A binder for this site on an actinomycete polyketide synthase faces a mixed chemical problem. A helical stretch exposes greasy and aromatic side chains, while the neighboring loops place positive and negative charges close together. The binder, here a nanobody, has to cover the first without mismatching the second.

Target sequence: MRYQALMVRRFDEADADAVAGVFADHDATGLPARLGVAQRTLFHYQGLYFHLVQSDVEFLPRLYDARNDALIQDIDAKLRGYLRPYRKNEPAMAQSQATSFYQWHA

Starting nanobody: QVQLQESGGGLVQAGGSLRLSCAASGSISSDAFMGWYRQAPGKQREFVAISFDGKTLYAGSVKGRFTISRDNAKNTVYLQMNSLEPEDTAVYYCNVWTDKRDYWGQGTQVTVSA

Structure prediction before any mutation:
Amino acid sequence: MRYQALMVRRFDEADADAVAGVFADHDATGLPARLGVAQRTLFHYQGLYFHLVQSDVEFLPRLYDARNDALIQDIDAKLRGYLRPYRKNEPAMAQSQATSFYQWHA
Amino acid sequence: QVQLQESGGGLVQAGGSLRLSCAASGSISSDAFMGWYRQAPGKQREFVAISFDGKTLYAGSVKGRFTISRDNAKNTVYLQMNSLEPEDTAVYYCNVWTDKRDYWGQGTQVTVSA
């Protein structure tokens, strides 16, 4: 897959199953596939949440363009009960995008 | 209420450069998304670039040619457009998204002649 997006947030690791359930319901709607998502993987480590999206198209511009879609707003609202922004004082939305700085392919 | 005022559009030859500016009125939180869309005649408005929290995001068609920047002290976002092509001809709209609300400028025309 040509493109990756990695998002980082804080959460209580005991909530991992609940967060996975929220994404499972969202992924079943078909919207992620229409936005170009080919694979989603969630990781956690020591209170950090890592969300990797892999795609054949640039995903983040498509996600931003869909920012007012009811399904995007729904999952955002549900995740706010579990995920905290990495930076404090983010009243509406936390920006958490990691920067890629190296990529290798076999 | 956020009001946006764009400037810097105009006519330029292919290969040329333009710099667009958009000043936002009022207080804008640091996590607001500020950026640009464009619309060519007969086409849908399309994403160009956004700046948020020190990060940037570009449409693939402009990556490497356009650079977005932001001056938080002036609540102003800029779009440096280099290596312009006739296909970049469009009305360019400033966009701010904050508190789940979109605000739009009136648009500035960019015309790139062959």

All structures and binding effects here are computational predictions, with no experimental measurements behind them. Numbering runs sequentially along each chain rather than following an antibody scheme.

In the starting model, nanobody residues Phe33, Tyr37, Phe47, Ile50 and Asn95 surround the target's Tyr64. The binding loop CDR2 reaches from target Leu60 to the loop around Arg87, while CDR3 meets Arg67 and Asn68. Each variant is compared with the parent sequence, the best design up to that point.

## Variant 1: position 57

The mutation is Leu57 to Gln, replacing a CDR2 side chain that rests against the target's Leu60 and Pro61. Predicted affinity decreases sharply, and the complex cannot be modelled reliably. A polar amide is probably a poor partner for these two nonpolar residues.

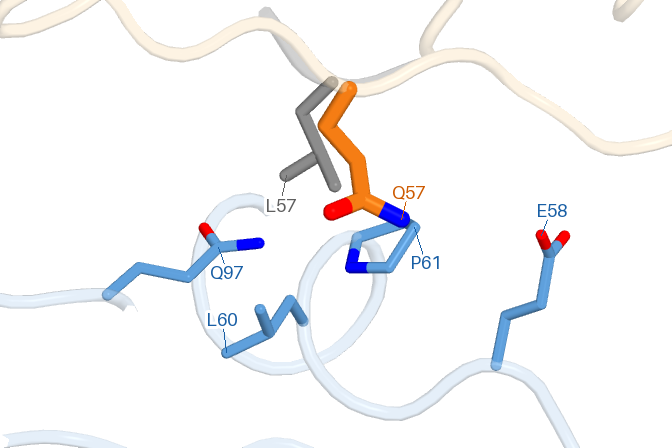
Leu57 to Gln, overlaid on the parent pose near Leu60 and Pro61, with the old side chain gray, the new one orange and target residues blue. In every panel, a dashed line is a polar contact in that particular model; the discussion ignores those that don't recur across predictions.

## Variant 2: positions 59 and 100

Ala59 to His accompanies Lys100 to Glu. The alanine only grazes target Glu58, while the lysine forms a salt bridge with Asp76 and lies near Arg80. Predicted affinity decreases, with no dependable binding geometry. Reversing the charge may repel Asp76, but the bulkier histidine could also be responsible.

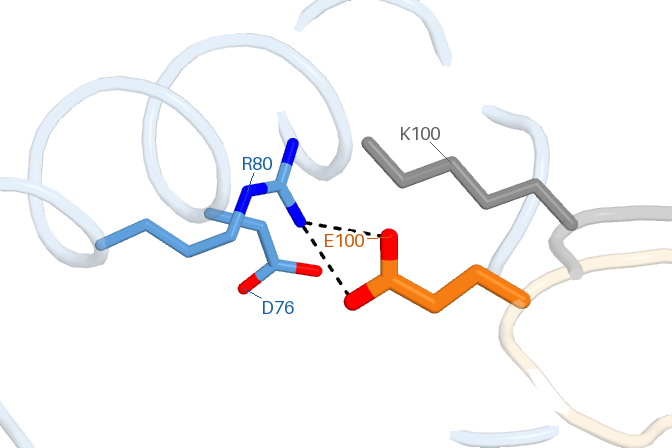
Lys100 to Glu, with target Asp76 and Arg80.

## Variant 3: position 99

Asp99 to Asn neutralizes a CDR3 residue that has no consistent contact with the target. Predicted affinity is essentially unchanged, and the parent sequence is kept. The asparagine finds no steady partner either, though nanobody Leu57 loses touch with target Pro61. The charge at position 99 appears dispensable.

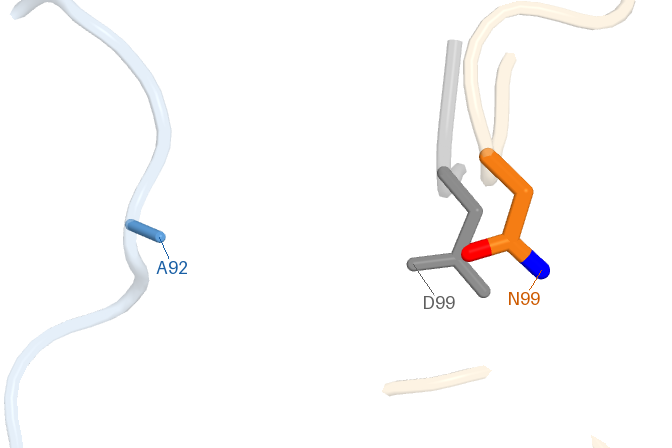
Asp99 to Asn, beside target Ala92.

## Variant 4: positions 50 and 95

Ile50 to Asn and Asn95 to Leu alter two neighbors of target Tyr64: the isoleucine lies against it, and the asparagine hydrogen-bonds to it. The result is a large decrease in predicted affinity, with placement uncertain. Swapping polar and nonpolar character plausibly spoils both interactions, though their shares cannot be separated.

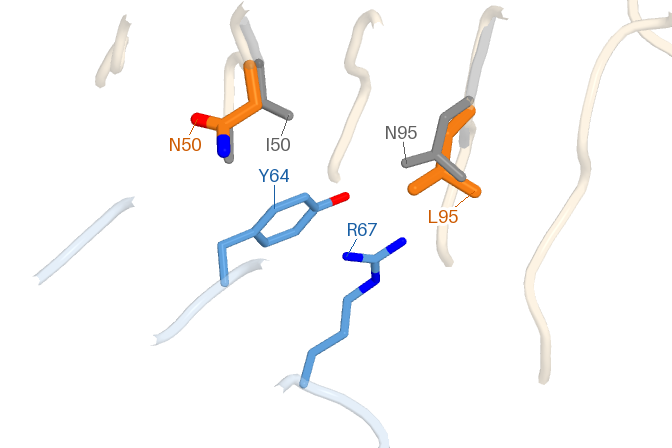
Ile50 to Asn and Asn95 to Leu, overlaid on the parent pose near target Tyr64 and Arg67.

## Variant 5: positions 33 and 102

This variant combines Phe33 to Gln with Asp102 to Gln. The phenylalanine contacts target Tyr64; the aspartate makes a salt bridge with Arg67 and a hydrogen bond with Asn68. Predicted affinity decreases steeply, and no trustworthy complex emerges. Losing the aromatic ring, the charge or both could explain it.

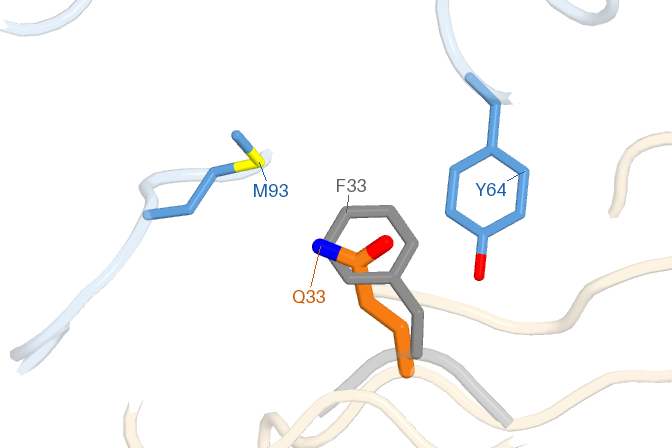
Phe33 to Gln, overlaid on the parent pose near target Tyr64 and Met93.

## Variant 6: positions 58 and 99

Tyr58 to Phe is paired with Asp99 to Ser. The tyrosine brushes target Glu58 and Pro61, and the aspartate has no regular partner. Predicted affinity decreases greatly, leaving the binding mode unresolved. These sparse contacts do not explain the loss.

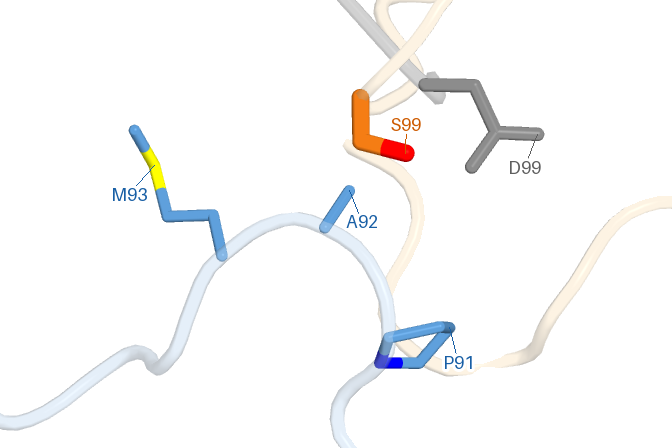
Asp99 to Ser, overlaid on the parent pose near target Pro91, Ala92 and Met93.

## Variant 7: positions 52 and 102

Phe52 to Val shrinks a residue lying against target Gln95, and Asp102 to Glu lengthens the partner of Arg67 and Asn68. Again there is a large decrease in predicted affinity, without a credible pose. Valine may fall short of the target loop, or glutamate may put its charge in the wrong place.

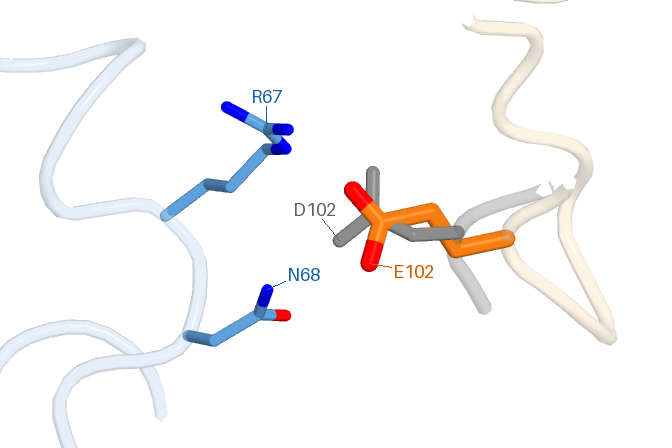
Asp102 to Glu, overlaid on the parent pose near target Arg67 and Asn68.

## Variant 8: positions 99 and 102

Asp99 to Glu extends a side chain with no stable target contact, while Asp102 to Gly removes the one engaging Arg67 and Asn68. Predicted affinity decreases severely, and the nanobody's position is unclear. The missing salt bridge is the likelier cause, although neither mutation is tested alone.

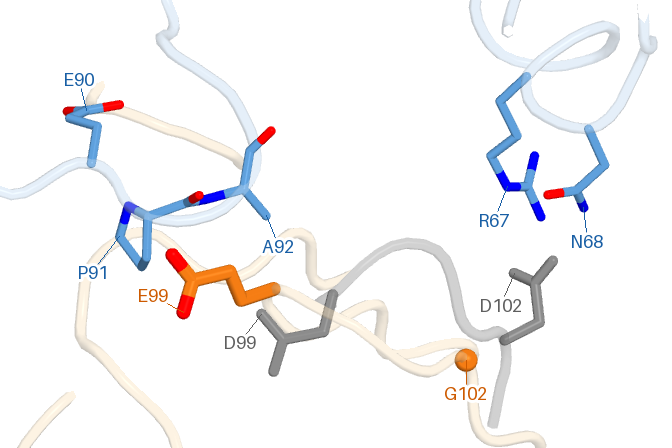
Asp99 to Glu and Asp102 to Gly, overlaid on the parent pose with target Arg67, Asn68 and Glu90 to Ala92.

## Variant 9: positions 50 and 95

Ile50 to Tyr and Asn95 to Glu enlarge two residues that meet target Tyr64, through nonpolar contact and a hydrogen bond respectively. Predicted affinity decreases sharply, with no reliable arrangement of the chains. The space around Tyr64 may not accept an extra ring or a buried charge.

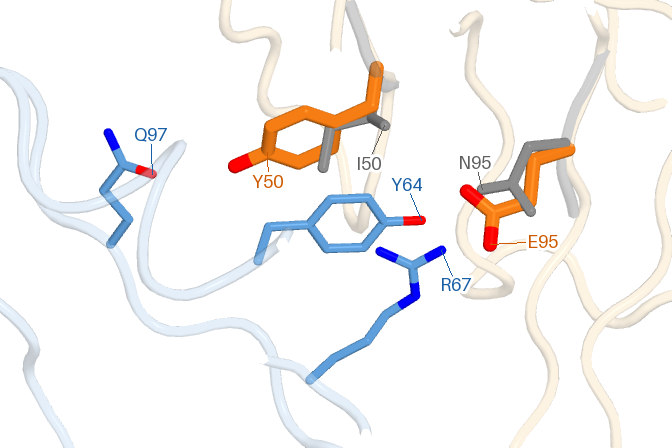
Ile50 to Tyr and Asn95 to Glu, overlaid on the parent pose near target Tyr64, Arg67 and Gln97.

## Variant 10: position 55

Lys55 to Leu replaces a CDR2 residue that hydrogen-bonds to the backbone of target Gln97. Predicted affinity holds about level, so the parent sequence stays. The leucine leans on target Glu90, nanobody Phe52 gains contact with Pro91 and Ala94, and nanobody Asp53 no longer sits close to Glu90. These shifts may offset the lost hydrogen bond.

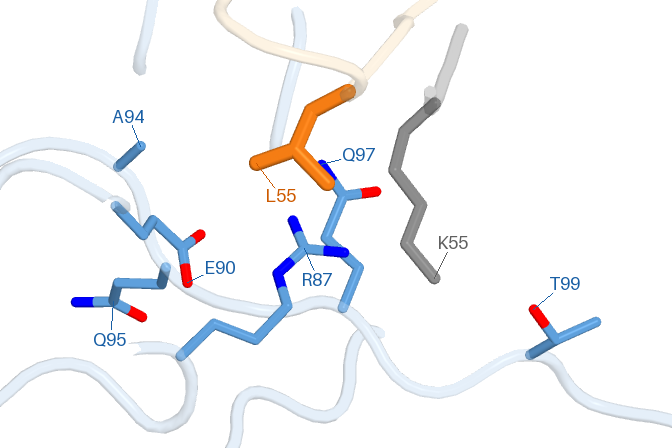
Lys55 to Leu, with target residues including Arg87, Glu90 and Gln97.

## Variant 11: positions 52 and 53

Phe52 to Trp comes with Asp53 to Ala. The phenylalanine touches target Gln95; the aspartate bridges to Arg87 but also sits near the like charge of Glu90. Predicted affinity increases, and this variant becomes the parent sequence.

Trp52 lies against target Ala94 and hydrogen-bonds to its backbone, something a phenylalanine side chain cannot do. Ala53 only skims Ala94, giving up both the salt bridge and the repulsion. A better-fitting ring, relief from Glu90 or both may account for the gain.

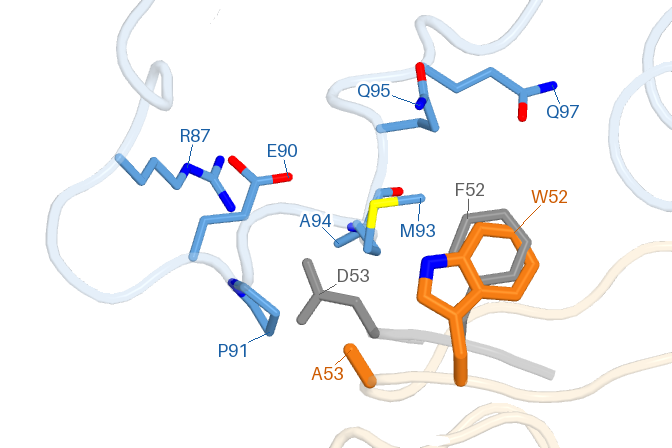
Phe52 to Trp and Asp53 to Ala, with target residues including Arg87, Glu90, Ala94 and Gln95.

## Variant 12: position 97

Trp97 to Phe trims a CDR3 residue that, in the new parent sequence, contacts target Tyr64, Arg67 and Met93 and hydrogen-bonds to Asn68. Predicted affinity decreases heavily, and the pose becomes uncertain. Aromatic character alone seems insufficient, since phenylalanine lacks tryptophan's breadth and its hydrogen-bond donor.

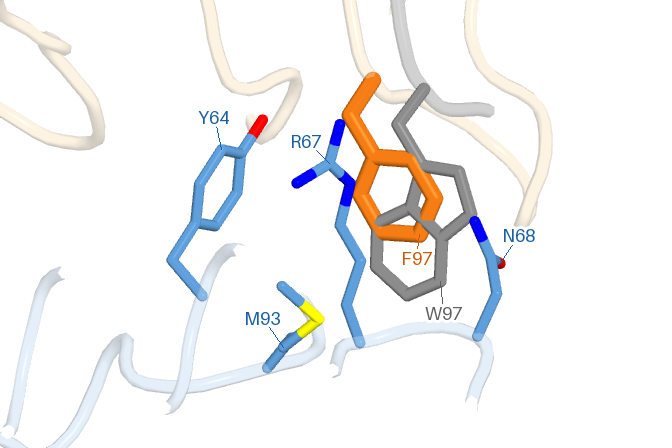
Trp97 to Phe, with target Tyr64, Arg67, Asn68 and Met93.

## Variant 13: position 50

Ile50 to Met keeps a nonpolar side chain beside target Tyr64. Predicted affinity decreases by a wide margin, with no convincing complex. Together with the paired asparagine and tyrosine mutations here, this suggests that isoleucine's compact, branched shape matters as well as its greasiness.

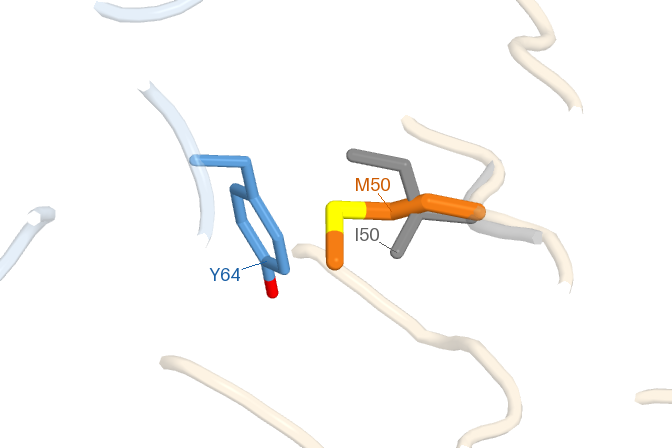
Ile50 to Met, overlaid on the parent pose near target Tyr64.

## Variant 14: positions 57 and 102

Leu57 to Arg changes the residue covering target Leu60 and Pro61, and Asp102 to Gln neutralizes the partner of Arg67 and Asn68. A steep decrease in predicted affinity follows, and the interface is undefined. Either a charge on the nonpolar patch or the lost salt bridge could be enough.

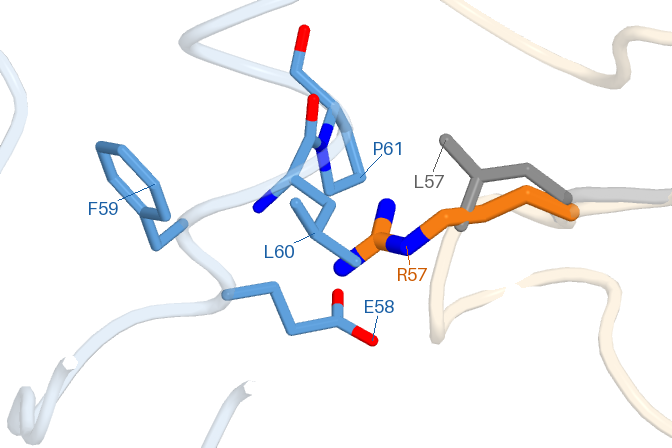
Leu57 to Arg, overlaid on the parent pose near target Glu58 to Pro61.

## Variant 15: positions 52 and 102

Trp52 to Val removes the ring that touches and hydrogen-bonds to target Ala94, while Asp102 to Glu extends the acid facing Arg67 and Asn68. Predicted affinity decreases greatly, with no secure placement. This repeats the substitutions of variant 7, so it still cannot distinguish lost bulk from a displaced charge.

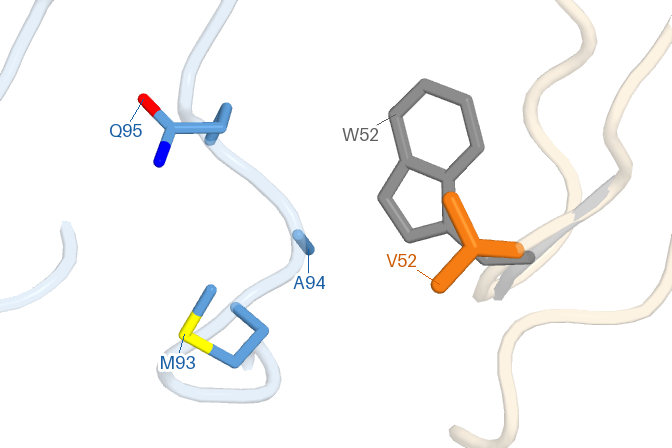
Trp52 to Val, overlaid on the parent pose near target Met93, Ala94 and Gln95.

## Variant 16: positions 55 and 95

Lys55 to Gly is combined with Asn95 to Gln. The lysine now hydrogen-bonds to the backbone of target Gln95, and the asparagine to Tyr64. Predicted affinity decreases sharply, and the modelled binding mode is unreliable. Since leucine is tolerated at position 55, suspicion falls on the longer amide at 95, though glycine could also loosen CDR2.

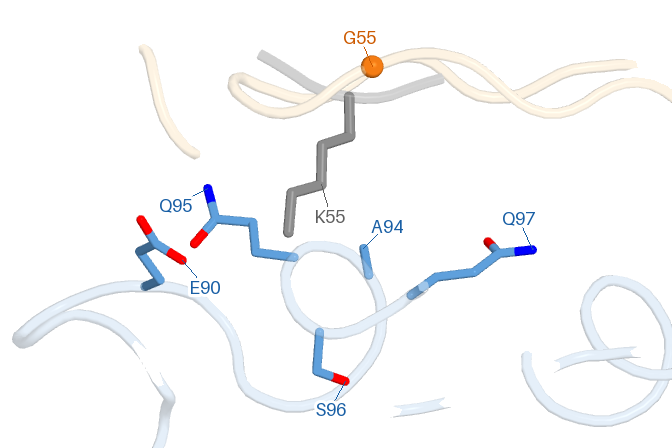
Lys55 to Gly, with target Glu90 and Ala94 to Gln97.

## Variant 17: positions 57 and 100

Leu57 to Val shortens the residue on target Leu60 and Pro61. Lys100 to Arg keeps a positive charge at a position whose only notable neighbor is now target Arg80. The decrease in predicted affinity is large, and no clear pose results. Valine may not reach the patch, or arginine may worsen the repulsion.

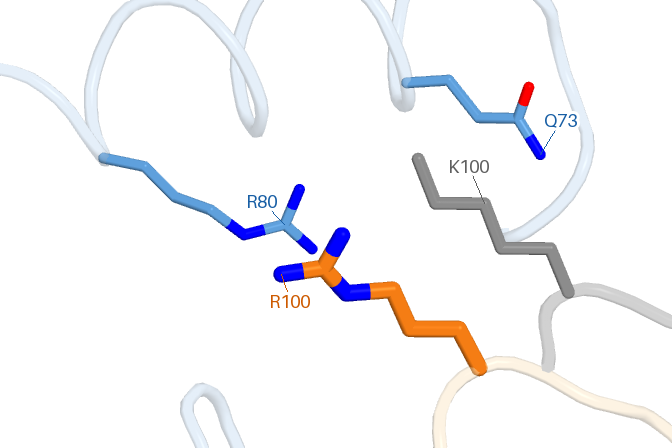
Lys100 to Arg, with target Gln73 and Arg80.

## Variant 18: position 55

Lys55 to Asp reverses the charge of the residue bonded to the target's Gln95 backbone. Predicted affinity increases, and the mutation is carried forward.

Asp55 forms a salt bridge with target Arg87, which lost its partner at position 53 in variant 11, although Glu90 is again close by. Nanobody Phe33 and Trp52 gain contact with Pro91, and Lys100 is no longer near Arg80. Because leucine makes little difference here in the earlier parent sequence, the new salt bridge is a likelier explanation than simple removal of lysine.

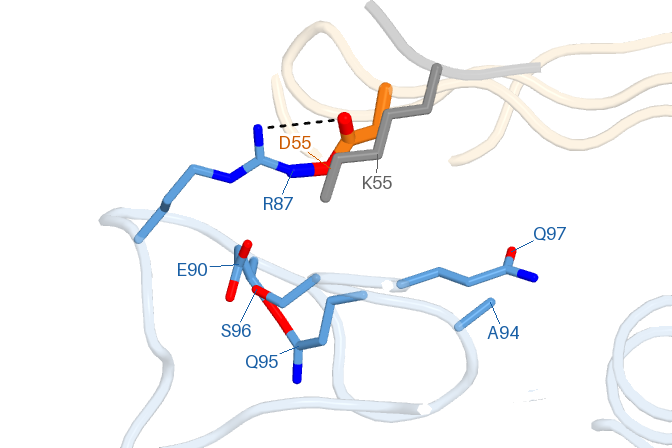
Lys55 to Asp, with target residues including Arg87, Glu90 and Gln95.

## What this target wants from a binder

The best design is variant 18, carrying Phe52 to Trp, Asp53 to Ala and Lys55 to Asp. Its predicted affinity is far above that of the starting nanobody, though the modelled interface is only moderately confident.

Final nanobody: QVQLQESGGGLVQAGGSLRLSCAASGSISSDAFMGWYRQAPGKQREFVAISWAGDTLYAGSVKGRFTISRDNAKNTVYLQMNSLEPEDTAVYYCNVWTDKRDYWGQGTQVTVSA

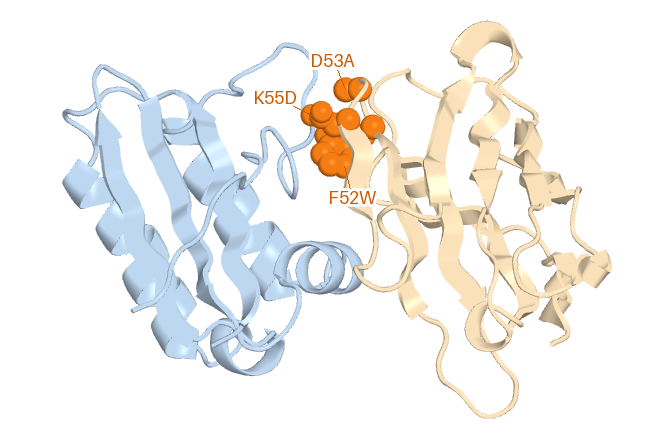
The final complex, with the target pale blue, the nanobody pale orange and side chains that differ from the start as orange spheres.

The predictions favor preserving the nanobody's cradle around target Tyr64: aromatics at 33, 37 and 47, branched Ile50, the small amide of Asn95 and broad Trp97. They also favor nonpolar Leu57 over target Leu60 and Pro61, and the short acid Asp102 facing Arg67 and Asn68. Single mutations support Ile50, Leu57 and Trp97; the rest rely on paired mutations or modelled contacts alone.

The computed gains come from CDR2: a large aromatic at 52 against target Pro91 and Ala94, accompanied by a small neutral residue at 53, and an acid at 55 to meet Arg87. The predictions argue against polar groups on the nonpolar patch, and against reshaping the residues around Tyr64, even with substitutions that look conservative.